# Side-chain replacements in a helical minibinder against a phage decoration protein

A surface made largely of glycine-rich loops poses a particular problem: much of what it offers a partner is bare backbone, with acidic and basic side chains scattered around it. The site considered here, on a decoration protein from an unclassified member of the Caudoviricetes, is such a surface. The binder is a two-helix miniprotein of 65 residues.

Target sequence: MNLQPRTQDITVQREFLFQTSGLIHKVGNVTLDASQFTAGVVKAGTVVVEGANGLSTPYNDATFGTEGGQAGTVYVTANDVEIKDGQNVQIGAIEEAFLRADRITNGGANLEANSGYRYKLRG

Starting binder sequence: HEKIMELMGILRTLMRNLRRVLERIRRGEESEEYMRRLRKAARILIRKIIRIIRRIIRLMMEMMQ

Co-folded model of the target and the binder:
């Protein structure tokens, strides 16, 4: 019996991960600020920033850690989630991982430093 | 005052990330490629921190007039 299809159900559908070794899931969820996302599906592997108000917004690689830019903790979402009708949503996130740079959403060359090297980029 | 609070939040974020990076450098357990990236990240973080501190000081001096 071939169990290849089962990898889709567990972990492997996460094409944004370079490898499963070193993967640590965040304890708890992030809460996405619906006003800052386009309505529709926010794909797994989207980089967000959890601010002091407890809400997460899309990560901006160019402005993170600068005056007028973002402050807080960078996270990568673990699953797809739909945002509709302006309602904030909660979703799981990745605490640490090796990521495929070309397969994450809203990433950038500075993500490693801006995450304190919780994320390591390959590709 | 609102700007200063914003800048303090940015400073706190940068300091936390620098602390993490410096600890990884101290351990020395990464590949040579990653050690180079870590040292580059530390330099960038330090530069940003200095810029933010100078900006905060400038704003505080302006509030004194």
């Amino acid at each position: 019996m071939n169990l290849q299809p089962r990898t889709q159900d567990i972990t492997v559908q996460r094409e944004f991960l370079f490898q499963t070794s070193g993967l640590i899931h965040k304890v708890g969820n992030v809460t996405l600020d619906a006003s800052q996302f386009t309505a529709g599906v926010v794909k797994a592997g989207t980089v967000v920033v959890e601010g002091a108000n407890g809400l997460s917004t899309p990560y901006n690689d160019a402005t993170f850690g600068t005056e007028g830019g973002q402050a807080g903790t960078v996270y990568v979402t673990a699953n797809d989630v739909e945002i509709k009708d302006g309602q904030n949503v909660q979703i799981g996130a990745i605490e640490e991982a090796f990521l495929r740079a070309d397969r994450i959403t809203n990433g950038g060359a500075n993500l490693e430093a801006n995450s304190g090297y919780r994320y390591k980029l390959r590709g | 005052h609102e700007k200063i609070m914003e800048l303090m939040g940015i400073l706190r974020t940068l300091m936390r990330n620098l602390r993490r990076v410096l600890e990884r450098i101290r351990r020395g357990e990464e590949s040579e490629e990653y050690m180079r990236r870590l040292r580059k990240a530390a330099r960038i973080l330090i530069r940003k921190i200095i810029r933010i501190i100078r900006r905060i000081i400038r704003l505080m001096m302006e509030m004194m007039q």

All structures and binding effects described here are computed, not measured. Each trial makes replacements in the best design so far and is compared with it.

## Trial 1: R to G at position 47

For the variant with R to G at position 47, the predicted verdict is an equivalent binder. Neither residue keeps a steady contact with the target from this spot on the second helix, which probably explains the indifference. The starting design is retained.

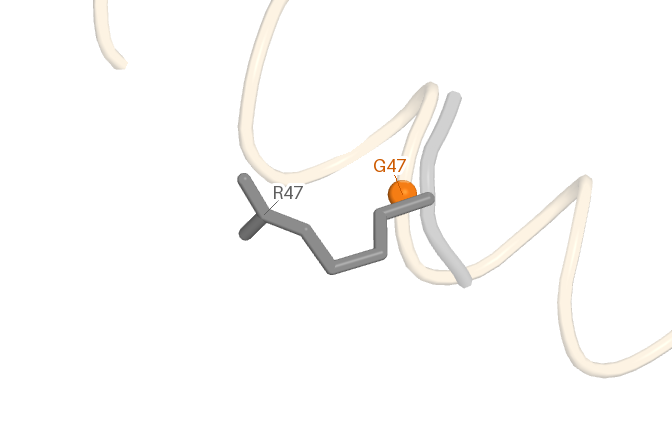
R to G at position 47, with the old side chain gray and the new orange; target residues, blue in other close-ups, are too distant to be drawn. In every panel, a dashed line is a polar contact in that particular model; a bond that most other predictions lack is treated as absent in the text.

## Trial 2: R to K at position 20

Given R to K at position 20, binding is expected to be essentially unaltered. On the first helix, arginine lies against target G116 and R118, close to the latter's positive charge. Lysine touches only G116, so lost packing may offset relieved repulsion. R20 stays.

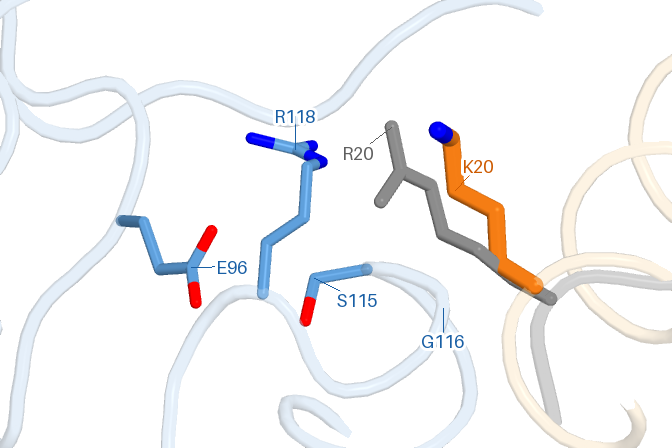
R to K at position 20, with target E96, S115, G116 and R118.

## Trial 3: N to W at position 17 and I to R at position 52

With N to W at position 17 and I to R at position 52, the complex is predicted to be far looser. Binder N17 hydrogen-bonds to the backbone of target N114 and rests against G116, while binder I52, on the second helix, grazes target E67. The variant cannot be placed reliably on the target. Tryptophan may be too bulky so near the backbone, but neither replacement is isolated, and both are dropped.

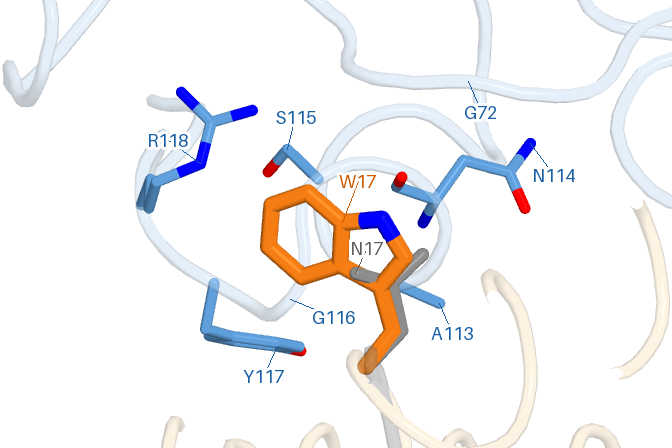
N to W at position 17, laid onto the earlier design's pose, with target G72 and A113 through R118.

## Trial 4: L to S at position 14 and L to F at position 38

Consider L to S at position 14 with L to F at position 38. Predicted affinity is about level. Serine gives up leucine's glancing contact with target G65, and phenylalanine takes over leucine's place against target Y117. Elsewhere, hydrogen bonds to the target shift from L121 and R122 to the backbone of G116 and Y117, perhaps an even exchange. Neither replacement is kept.

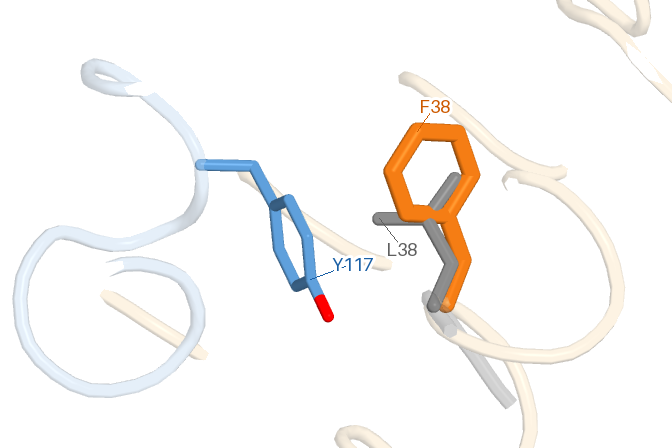
L to F at position 38, with target Y117.

## Trial 5: K to H at position 3

The variant with K to H at position 3 is computed to be an equivalent binder. Lysine, early in the first helix, forms a salt bridge with target E67. Histidine stays against that glutamate and hydrogen-bonds to it, apparently an adequate substitute. K3 remains.

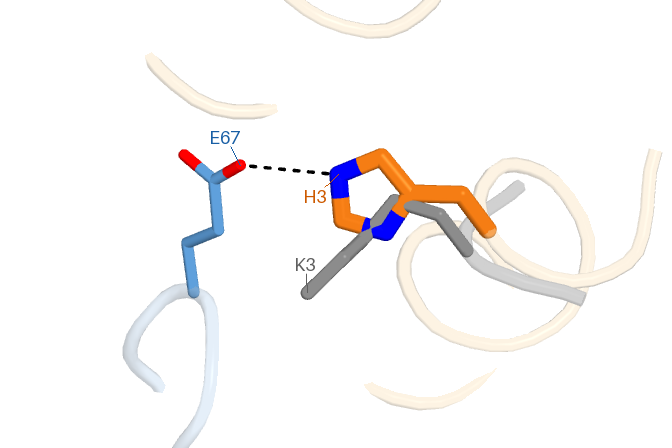
K to H at position 3, with target E67.

## Trial 6: R to D at position 37

Given R to D at position 37, expected binding is much the same. From the second helix, arginine pairs with target E112, leans on Y117 and hydrogen-bonds to the L121 backbone. Aspartate retains only the tyrosine contact, suggesting that the polar links bring little net benefit, as is common where water competes for them. R37 stays.

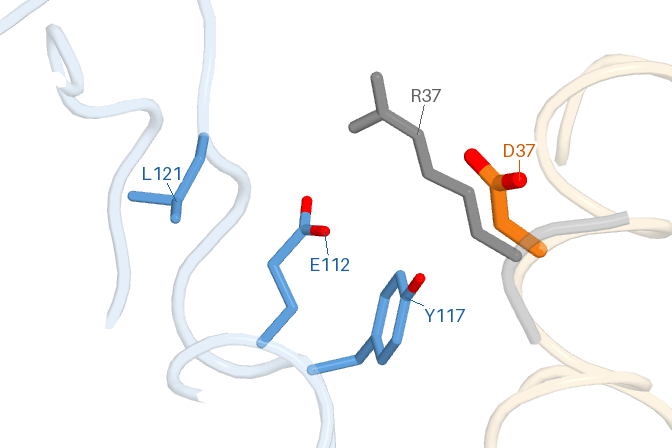
R to D at position 37, with target E112, Y117 and L121.

## Trial 7: I to S at position 10

The complex bearing I to S at position 10 is predicted to be far looser. Isoleucine on the first helix covers target G65 and T66; with serine, no dependable binding arrangement emerges. A small polar side chain probably cannot replace this nonpolar cover for the loop. I10 is retained.

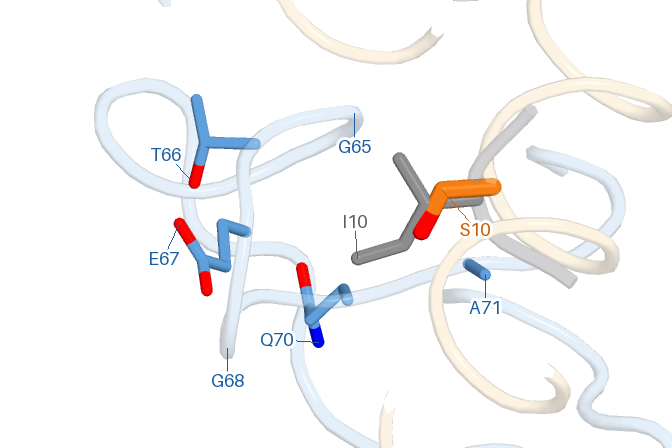
I to S at position 10, with target G65 through G68, Q70 and A71.

## Trial 8: L to N at position 7

Consider L to N at position 7. Modelled affinity is neither clearly raised nor lowered. Leucine lies along target E67, which asparagine only brushes. Binder K3 loses its salt bridge to E67 and binder E6 its bond to the target G68 backbone, while binder I52 settles against E67, possibly compensating. L7 stays.

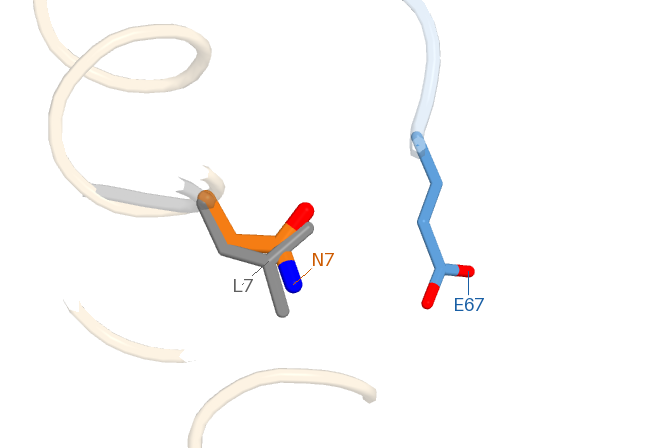
L to N at position 7, with target E67.

## Trial 9: N to S at position 17

For N to S at position 17, the prediction is a comparable binder. Serine loses asparagine's contact with target G116 but preserves the hydrogen bond to the N114 backbone. A small hydrogen-bonding side chain thus appears sufficient. N17 remains.

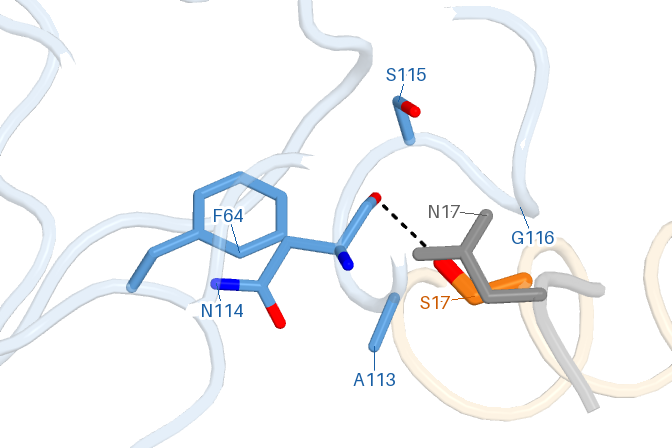
N to S at position 17, with target F64 and A113 through G116.

## Trial 10: L to K at position 7

Given L to K at position 7, binding is expected to diminish. Lysine trades leucine's packing against target E67 for a salt bridge, while binder K3 loses its own bridge to that residue. The new ion pair seems merely to displace an existing one. Asparagine also loses the K3 bridge without penalty, however, so this is an incomplete explanation. L7 is kept.

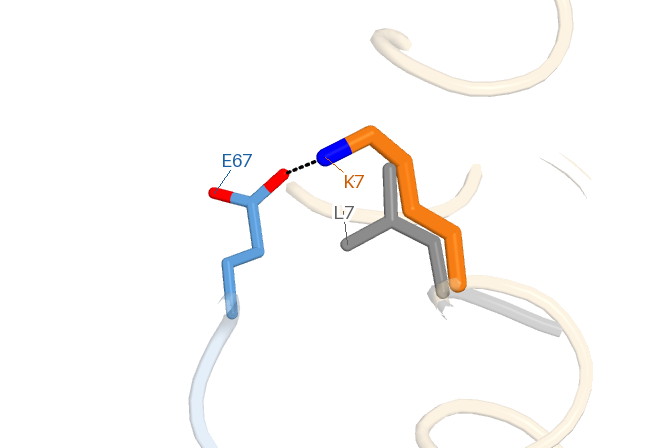
L to K at position 7, with target E67.

## Trial 11: H to S at position 1

With H to S at position 1, the complex is predicted to be tighter. Neither residue at the binder's amino terminus touches the target consistently, so contacts do not explain the gain. S1 is carried forward in the best design so far.

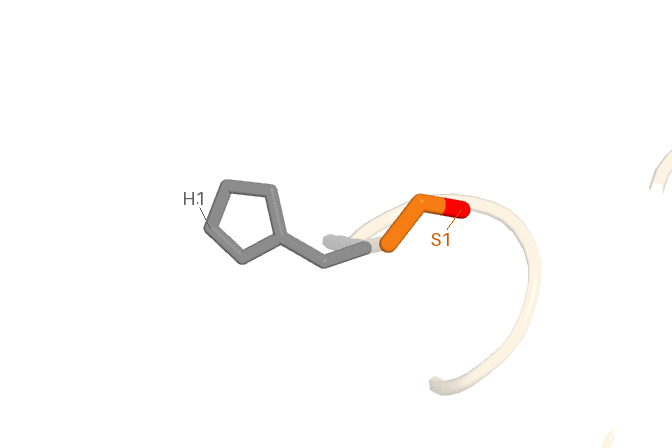
H to S at position 1, with no target residue near enough to be drawn.

## Trial 12: R to M at position 37

Consider R to M at position 37. Computed affinity hardly moves. Methionine only skims target E112 and Y117, lacking arginine's salt bridge and backbone hydrogen bond. It also removes a positive charge near target R122, which may balance those losses. R37 stays.

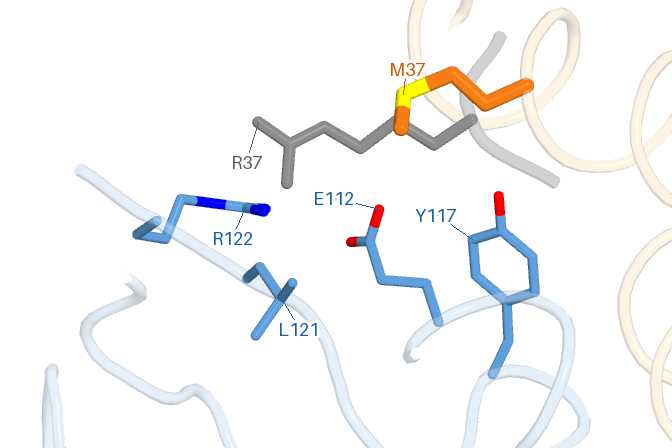
R to M at position 37, with target E112, Y117, L121 and R122.

## Trial 13: L to R at position 7 and V to F at position 21

For L to R at position 7 with V to F at position 21, the predicted verdict is a severely impaired binder. Arginine pairs with target E67, while binder K3 and E6 lose their holds on that loop. Phenylalanine extends valine's contact with target G116 to A113 and Y117. Broader contact evidently need not mean a better fit, although either replacement could be responsible. Both are dropped.

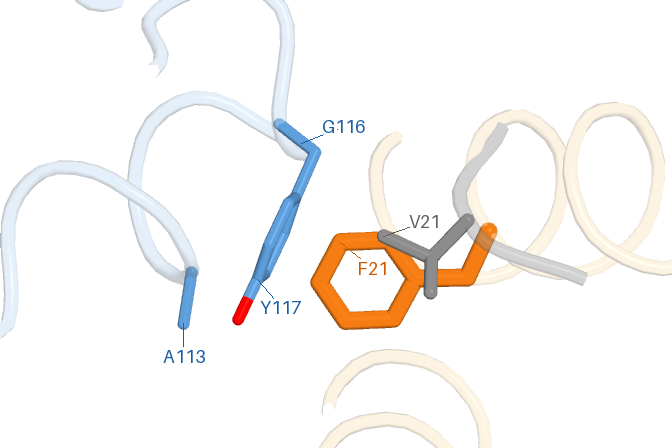
V to F at position 21, with target A113, G116 and Y117.

## Trial 14: L to R at position 14

Given L to R at position 14, expected binding is greatly diminished. Leucine sits against target G65, whereas arginine hydrogen-bonds to its backbone, and second-helix contacts rearrange. Since serine is tolerated in trial 4, the cost probably comes more from accommodating a long, charged side chain than from losing leucine. L14 remains.

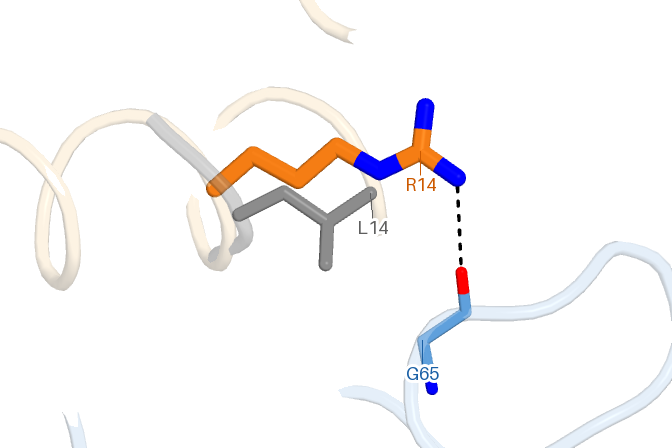
L to R at position 14, with target G65.

## Trial 15: R to L at position 24 and R to G at position 47

The complex bearing R to L at position 24 and R to G at position 47 is predicted to be tighter. Late in the first helix, R24 pairs with target E96 and contacts Y117, but lies near positively charged K120. Leucine lightly touches target G116 and Y117, while binder R20 gains a bond to the G116 backbone and escapes the charge of target R118.

Position 47 still has no steady contact, and its replacement alone is neutral in trial 1. The gain therefore probably comes from position 24, perhaps through reduced repulsion. Both replacements are carried forward.

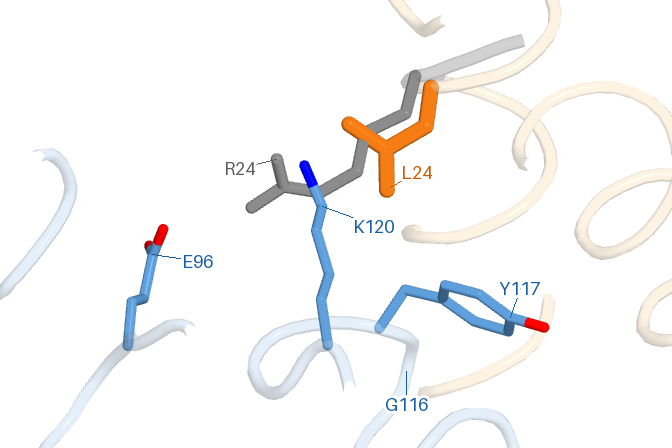
R to L at position 24, with target E96, G116, Y117 and K120.

## Trial 16: R to Q at position 37

Consider R to Q at position 37. Relative to the best design so far, predicted affinity is about unchanged. Glutamine forfeits the salt bridge to target E112 and only grazes that residue and Y117. As with aspartate and methionine, the ion pair appears dispensable. R37 stays.

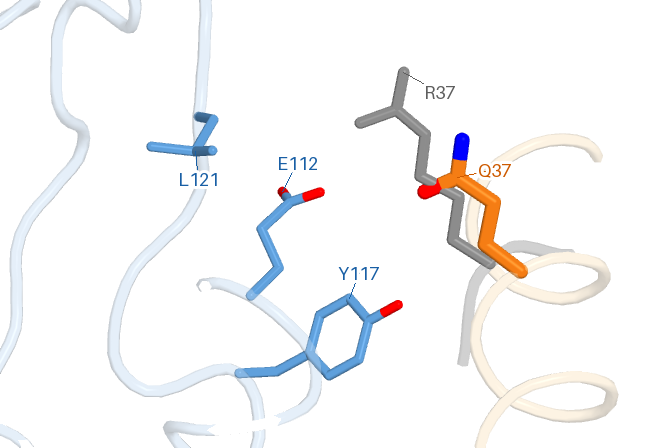
R to Q at position 37, with target E112, Y117 and L121.

## Trial 17: R to Y at position 20 and R to Q at position 55

The variant with R to Y at position 20 and R to Q at position 55 is computed to be an impaired binder. Binder R20 by now pairs with target E96 and bonds to the G116 backbone; tyrosine keeps only the packing against G116 and R118. On the second helix, glutamine reduces the salt bridge with target E67 to a hydrogen bond. Lost charge pairing is a plausible cause, but the two effects cannot be separated. Both arginines remain.

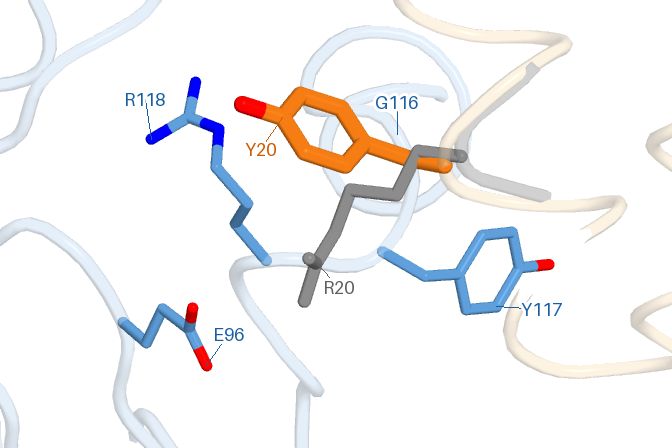
R to Y at position 20, with target E96, G116, Y117 and R118.

## Trial 18: L to Q at position 7

Given L to Q at position 7, weaker binding is expected. Glutamine lies against target E67, as leucine does, and adds a bond to its backbone, but binder K3 and E6 lose their polar links to the loop. The tolerated asparagine loses these too, so the cost may lie in fitting a longer polar side chain here. L7 is retained.

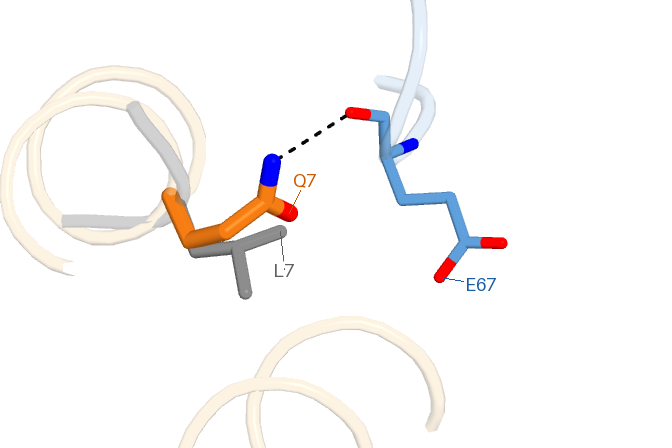
L to Q at position 7, with target E67.

## Trial 19: Y to D at position 34

With Y to D at position 34, the complex is predicted to be far tighter. Tyrosine, early in the second helix, rests against target Y117 and K120. Aspartate keeps the Y117 contact, adds a hydrogen bond to it, and forms salt bridges with target K120 and R122. Binder I44 also meets target A113. Matching a carboxylate to this basic patch likely explains the gain, and D34 is kept.

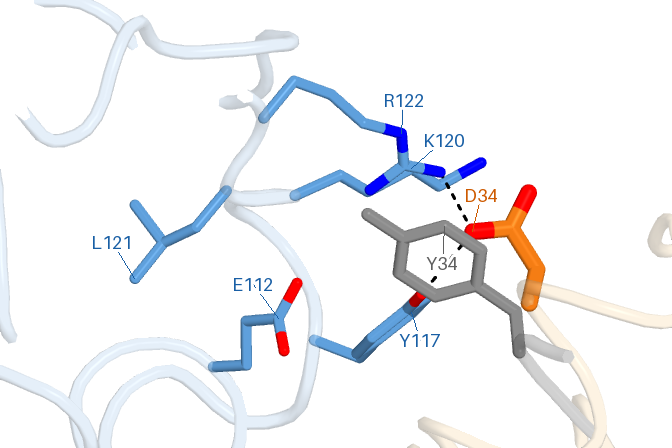
Y to D at position 34, with target E112, Y117, K120, L121 and R122.

## The design with S1, L24, D34 and G47

The best design overall carries these four replacements and is predicted to bind far better than the starting design.

Final binder sequence: SEKIMELMGILRTLMRNLRRVLELIRRGEESEEDMRRLRKAARILIGKIIRIIRRIIRLMMEMMQ

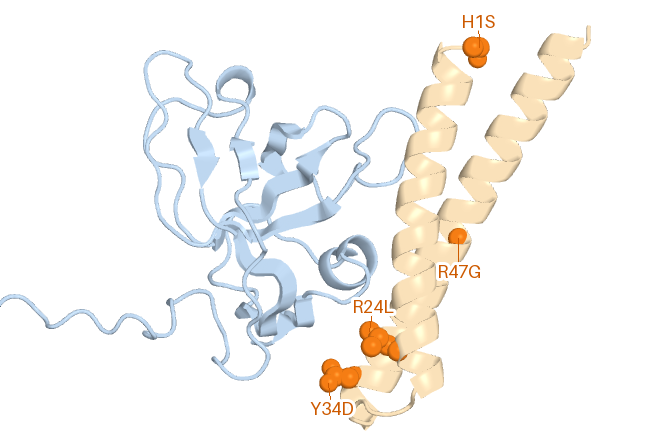
The whole final complex, with the target pale blue, the binder pale orange and side chains that differ from the start as orange spheres.

Against the target's glycine-rich loop, the predictions favor nonpolar side chains: isoleucine at binder position 10, and leucine at 7 and 14, where asparagine and serine, respectively, appear tolerable. Position 17 suits a small hydrogen-bonding residue facing the target backbone. Serine is favored at position 1 for reasons the contacts do not reveal, while position 37 accepts varied chemistry.

Charge is favored where it complements its whole neighborhood. Aspartate at position 34, facing target K120 and R122, is the clearest case, and a neutral residue at 24 appears preferable to arginine beside the same patch. Basic residues at 20 and 55 meet target E96 and E67. The predictions argue against removing both of those charges, against serine at 10, arginine at 14 or long polar side chains at 7, and, less certainly, against bulky aromatics at 17 and 21.